Editing a minibinder against a Toprim domain-containing protein

The starting design is a 79-residue minibinder that rests its first and third helices against a Toprim domain-containing protein from Nitrososphaerota. No binder here has been made or tested; all structures and binding effects are predictions.

Target sequence: MKEIVRYLNESCDEGAVILVEGVSDRKALLERGVKGKIITLHEFLRNFKTDIKGLKLITLLDLDREGENILRRIEEKYSTLLRLDNSARMRLRMTQRYKRGLRTIHQIFMPP

Starting binder: DYEELYRLLDEAGRKRAAGDDEEFKAAVRRLVDFLRKNPQYSDEDIRQIFSVVRQQAGNSPELRRFVEELERRLLRERR

This is the structural model for those sequences.
Amino acid sequence: MKEIVRYLNESCDEGAVILVEGVSDRKALLERGVKGKIITLHEFLRNFKTDIKGLKLITLLDLDREGENILRRIEEKYSTLLRLDNSARMRLRMTQRYKRGLRTIHQIFMPP
Amino acid sequence: DYEELYRLLDEAGRKRAAGDDEEFKAAVRRLVDFLRKNPQYSDEDIRQIFSVVRQQAGNSPELRRFVEELERRLLRERR
């Protein structure tokens, strides 16, 4: 977890924005020490404009079937407009919380 | 174990960012060799890892096809 939080903060220092599904996910990330800009899926879909072309978007969606479906749709629609980065989400699969069955971002990032 | 995976992914990303397409391909091949030697990674893990590598290939159709072919080959070998 510490390494994933570092990756997120370093990426956001370079201008990346983190995409999560909901406000509970954003809250958990902030409480875990993520300092960058975090937007929810609703905010992203409502406010997307083509003038942010080339923005690095860290796709930190839930690690369940619904989150995978959402990620797929975002990739289909935005992969030519944005720099999508699924690395942090992929790394979460290797954590003990994921191995214990936790699948939502807010559950995986909850403090001990 | 995961340290080597992350190192290999970061190296591929650096080679791609440098515009070094042949070195990117070589880095992806080293990642494939690593995954062959580490059967503890599930097919779904491999798909997620290649989601990252495909994003690294970016808008290059040649590099994307290369990455997709290696993913397909690796998953086929495991059956």

Binder helix 3 runs from target Arg93 past Met90 to Asn86 and Glu75, while helix 1 meets target Arg91. Each step edits the parent, the best design so far, and only an improvement replaces it.

Step 1. Is binding to the target enhanced by S42Q? Result: No, it is predicted to be essentially unaltered. The binder's loop residue Ser42 only grazes target Arg93, and the longer glutamine finds no lasting partner. Binder Tyr41 and Glu44 lose their target contacts, apparently at little cost.

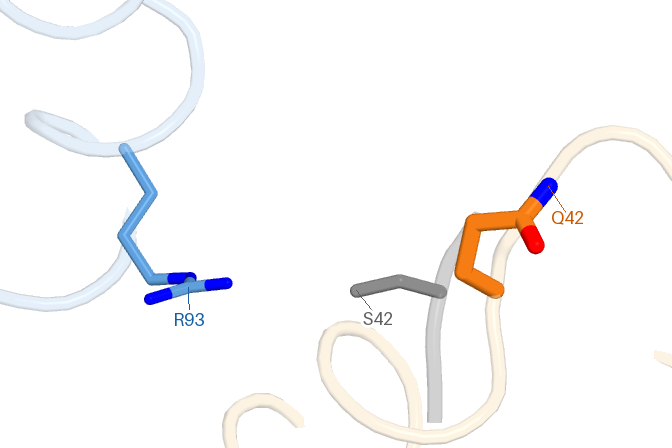
S42Q beside target Arg93, with the old side chain gray, the new one orange and target residues blue. In every panel, a dashed line is a polar contact in that particular model; the text goes by what most predictions agree on, which may be fewer bonds.

Step 2. How do L9Y and Q55H together alter the interaction? Result: The predicted interaction is diminished. Binder Leu9, in helix 1, only brushes target Met90, whereas Gln55, in helix 3, hydrogen-bonds to target Glu75 and the Asn86 backbone and lies against residues 84 to 86. The variant cannot be placed reliably. Histidine may miss those bonds, or tyrosine may crowd the interface.

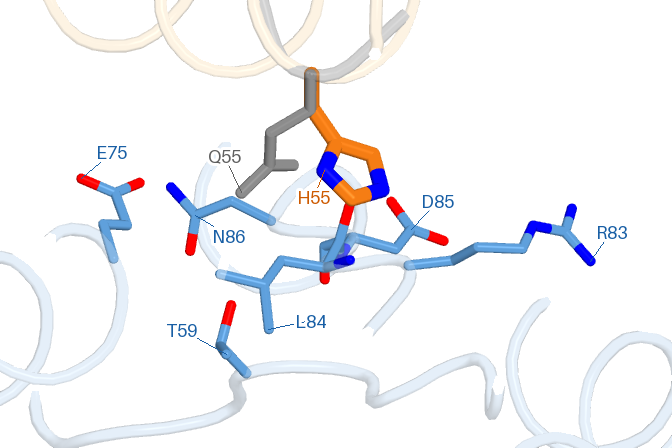
Q55H laid onto the parent's pose, near target Glu75, Leu84, Asp85 and Asn86.

Step 3. What is the expected effect of E44P? Result: It is expected to diminish binding. Binder Glu44, in helix 3, leans on target Arg93, and with proline no dependable pose emerges. Proline removes both a negative charge and a backbone hydrogen-bond donor, and either loss could matter.

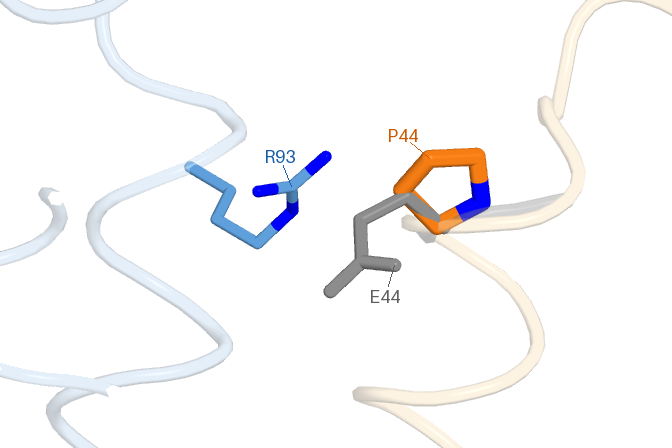
E44P laid onto the parent's pose, beside target Arg93.

Step 4. Would Q48D with N59Q hurt how the binder sticks? Result: No, the pair is predicted to help, and both edits are kept. In binder helix 3, Gln48 hydrogen-bonds to target Glu68 and Arg89. Asp48 trades those bonds for a salt bridge with target Arg93 and contact with Met90, while binder Asp45 loses its own bridge to Arg93. In the binder's loop, Gln59 just reaches target Ser79 and Thr80, where Asn59 has no regular partner.

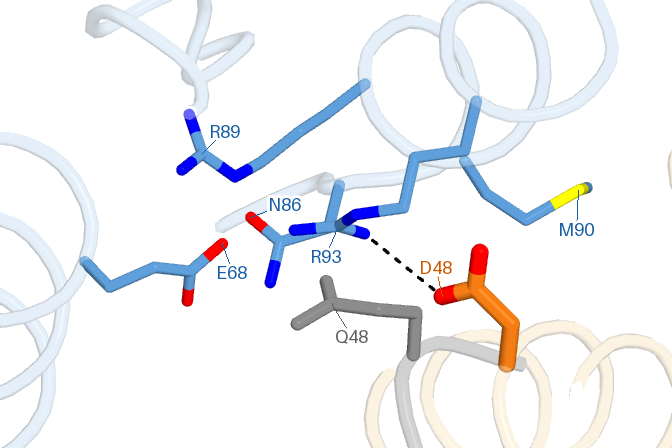
Q48D among target Glu68, Asn86, Arg89, Met90 and Arg93.

Step 5. Is D48Q an improvement over the parent? Result: No, it is a predicted setback. Restoring the binder's neutral glutamine removes the charge that pairs with target Arg93, and the pose becomes uncertain. Because Gln59 remains, this isolates Asp48 as a contributor to the previous gain.

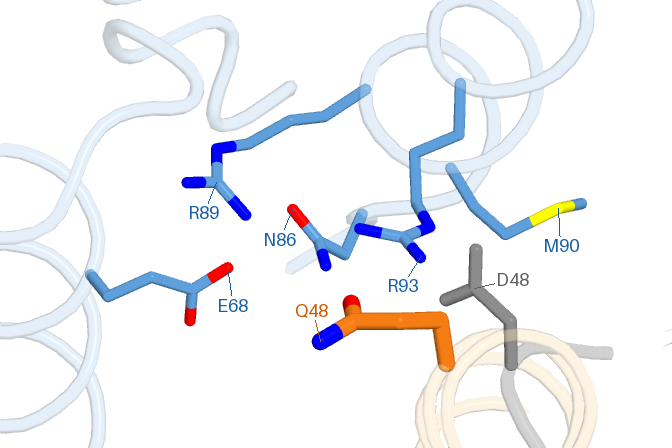
D48Q among target Glu68, Asn86, Arg89, Met90 and Arg93.

Step 6. Is binding enhanced by D45M with D48E? Result: No, predicted binding is greatly diminished. In the parent's helix 3, Asp45 touches target Met94 and Asp48 pairs with target Arg93; the variant has no trustworthy pose. Glutamate keeps the charge but may be too long, while methionine removes an acid near Arg93. Neither edit can be blamed alone.

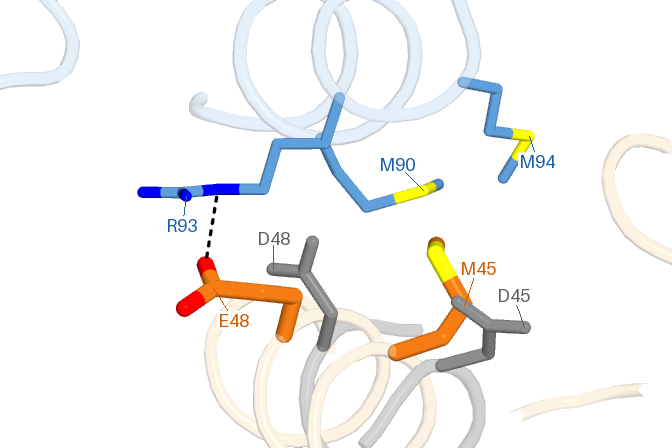
D48E and D45M near target Met90, Arg93 and Met94.

Step 7. How does S51R alter the interaction? Result: The predicted interaction is greatly enhanced, and the edit is kept. Binder Ser51, in helix 3, makes no consistent contact. Arginine reaches across to form salt bridges with target Glu68 and Glu75 and rests against Leu71 and Asn86. These gains seem to outweigh repulsion from target Arg72 and Arg89 nearby. Binder Glu44 and Asp45 also gain bridges to target Arg93.

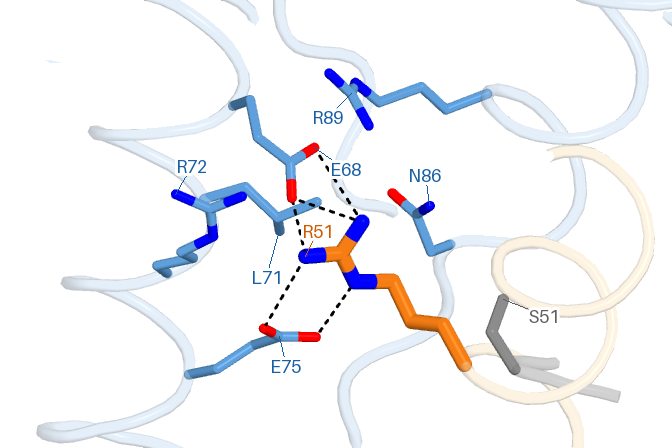
S51R among target Glu68, Leu71, Arg72, Glu75, Asn86 and Arg89.

Step 8. What is the expected effect of L5M? Result: It is expected to diminish binding. Binder Leu5, in helix 1, lightly touches target Met94, while methionine settles against both Met90 and Met94. The added contact does not explain the loss; perhaps leucine better supports the binder's own fold.

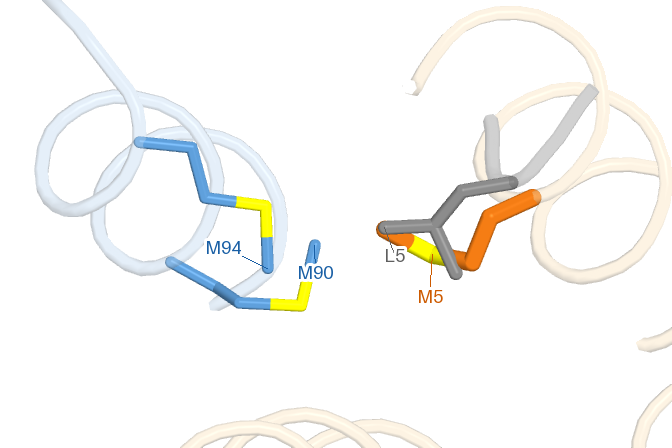
L5M beside target Met90 and Met94.

Step 9. Would L9I with E44K hurt how the binder sticks? Result: Yes, the pair is predicted to hurt. Binder Ile9 skims target Met90 just as leucine does. Binder Lys44 replaces a salt bridge to target Arg93 with a like charge beside it, and binder Asp48 loses contact with Met90. Repulsion is the likelier cause, though the edits are not separated.

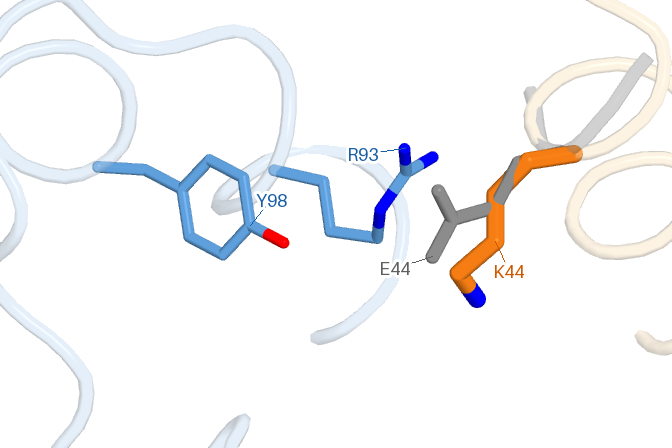
E44K near target Arg93 and Tyr98.

Step 10. Is E44P an improvement over the present parent? Result: No, it is a large predicted setback. Binder Glu44 now forms a salt bridge with target Arg93, whereas proline holds no contact. Farther along, binder Gln55 loses its packing against target Asn86 and Gln59 its bond to the Ser79 backbone, suggesting that helix 3 sits differently.

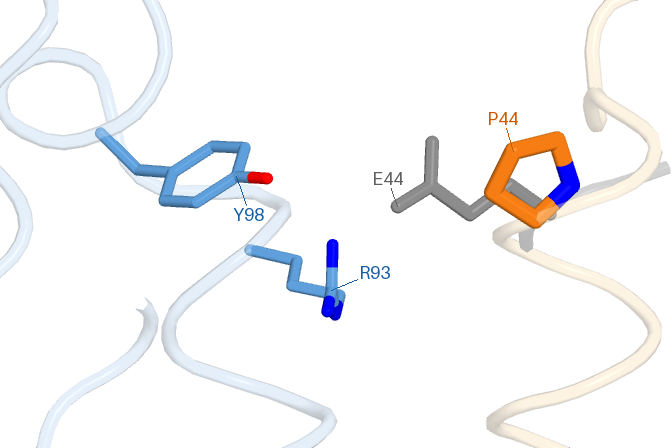
E44P near target Arg93 and Tyr98.

Step 11. Is binding enhanced by Y2W with D45V? Result: No, predicted binding is sharply diminished. The binder's loop residue Tyr2 lies on target Met94 and hydrogen-bonds to Lys99, while binder Asp45 pairs with target Arg93. The variant's placement is unresolved. Tryptophan adds bulk, and valine is uncharged and poorly suited to helices, so either could be responsible.

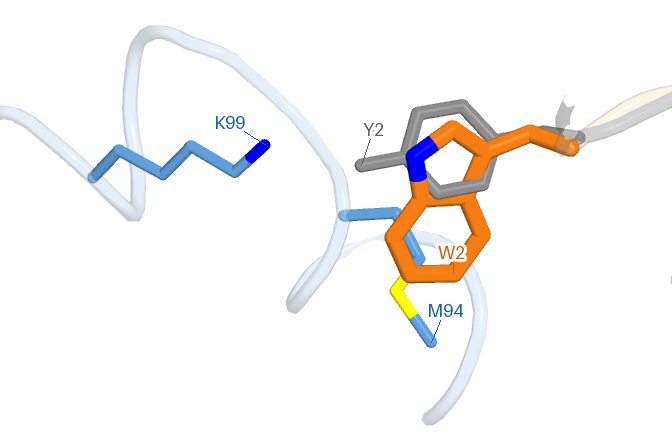
Y2W laid onto the parent's pose, near target Met94 and Lys99.

Step 12. How does D10Q alter the interaction? Result: The predicted interaction is greatly diminished. Binder Asp10, in helix 1, forms a salt bridge with target Arg91, and neutral glutamine keeps no stable contact. That charge pair probably anchors the helix.

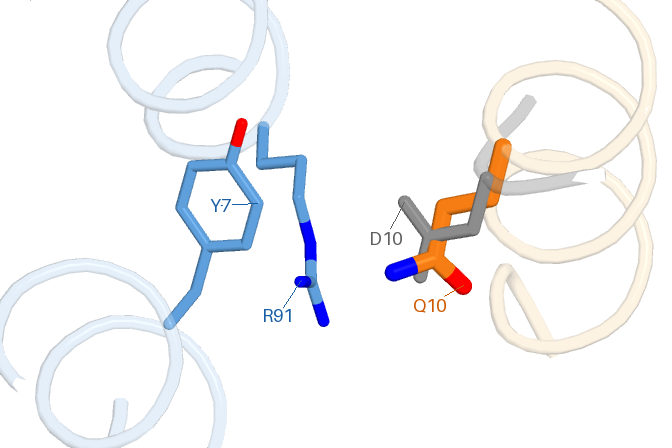
D10Q near target Tyr7 and Arg91.

Step 13. What is the expected effect of Y6W? Result: It is expected to diminish binding greatly. Both rings lie against target Arg91 from binder helix 1. With tryptophan, however, the salt bridges from binder Asp10 to Arg91 and from binder Asp45 to target Arg93 disappear. The larger ring may push these partners out of alignment.

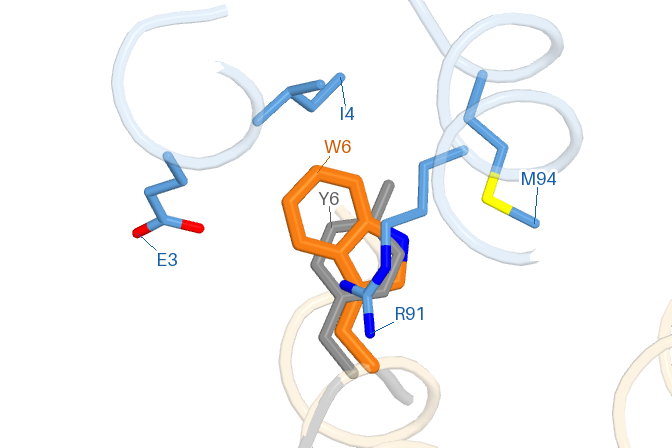
Y6W among target Glu3, Ile4, Arg91 and Met94.

Step 14. Would R51K hurt how the binder sticks? Result: Yes, it is predicted to hurt. Binder Lys51 keeps the salt bridge to target Glu75 but loses the one to Glu68, along with the packing against Leu71 and Asn86. Binder Gln55 also loses its bond to Glu75. Arginine's longer reach and broad charged tip seem better suited to spanning both acids.

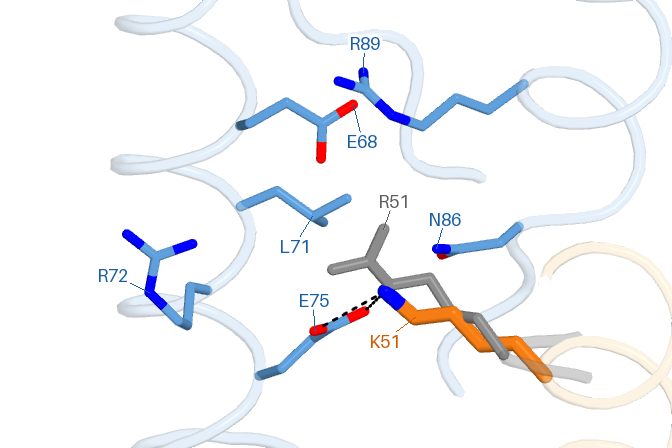
R51K among target Glu68, Leu71, Arg72, Glu75, Asn86 and Arg89.

Step 15. Is Y2N an improvement over the parent? Result: Yes, it is a predicted improvement, and the edit is kept. Binder Asn2 gives up tyrosine's hydrogen bond to target Lys99 and only grazes Met94, while binder Ile49 gains contact with Met94. The smaller residue may let helix 3 settle closer, though the contacts do not clearly explain the gain.

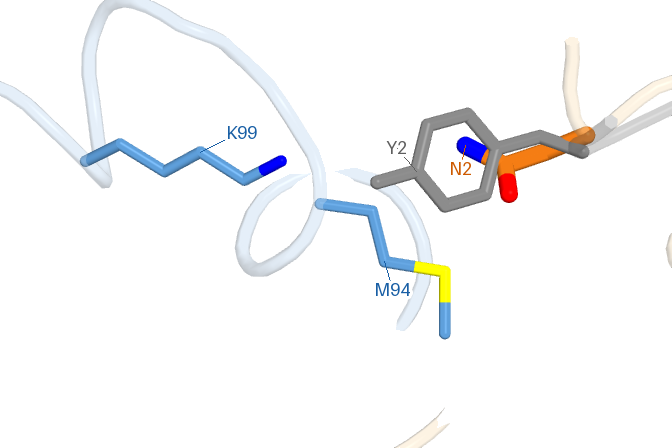
Y2N near target Met94 and Lys99.

Step 16. Is binding enhanced by S42T? Result: No, it is predicted to be essentially unaltered, and the parent stays. Neither serine nor threonine in this binder loop keeps contact with the target, so the extra methyl group probably has nothing to act on.

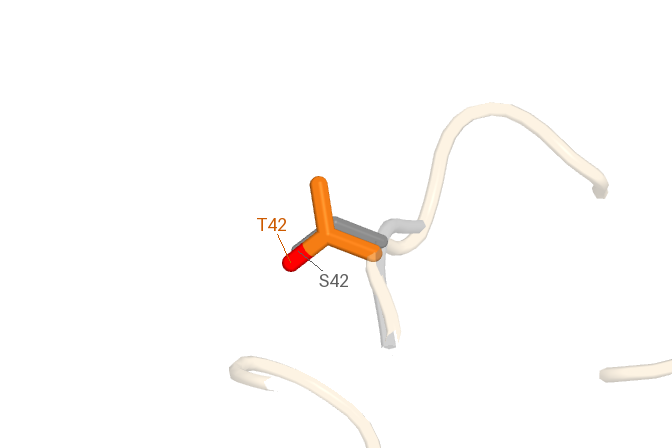
S42T, with no target residue close enough to draw.

The best design comes from step 15 and carries Y2N, Q48D, S51R and N59Q. It has a confidently modelled interface and is predicted to bind far better than the start.

Final binder: DNEELYRLLDEAGRKRAAGDDEEFKAAVRRLVDFLRKNPQYSDEDIRDIFRVVRQQAGQSPELRRFVEELERRLLRERR

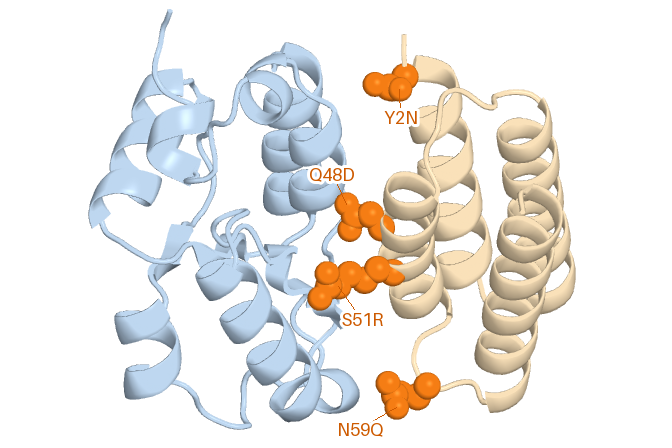
The final complex, with the target pale blue, the binder pale orange and side chains that differ from the start as orange spheres.

The predictions favor a binder that matches this target's charges: aspartate at binder position 10 for target Arg91, aspartate at 48 for Arg93, and arginine at 51 spanning Glu68 and Glu75. They also favor keeping the binder's acids at 44 and 45, although their bridges to Arg93 come and go and the edits at 45 are never made alone.

Around these charges, binder Leu5, Tyr6, Tyr41, Ile49 and Val52 cover the target's Met90 and Met94 patch, while Gln55 and Gln59 hydrogen-bond to its backbone. Asparagine is preferred to tyrosine at binder position 2, and position 42 tolerates both polar replacements tried. The predictions argue against proline at 44, tryptophan at 6, methionine at 5, lysine at 51 and neutral glutamine at 10 or 48, and probably against a positive charge facing target Arg93.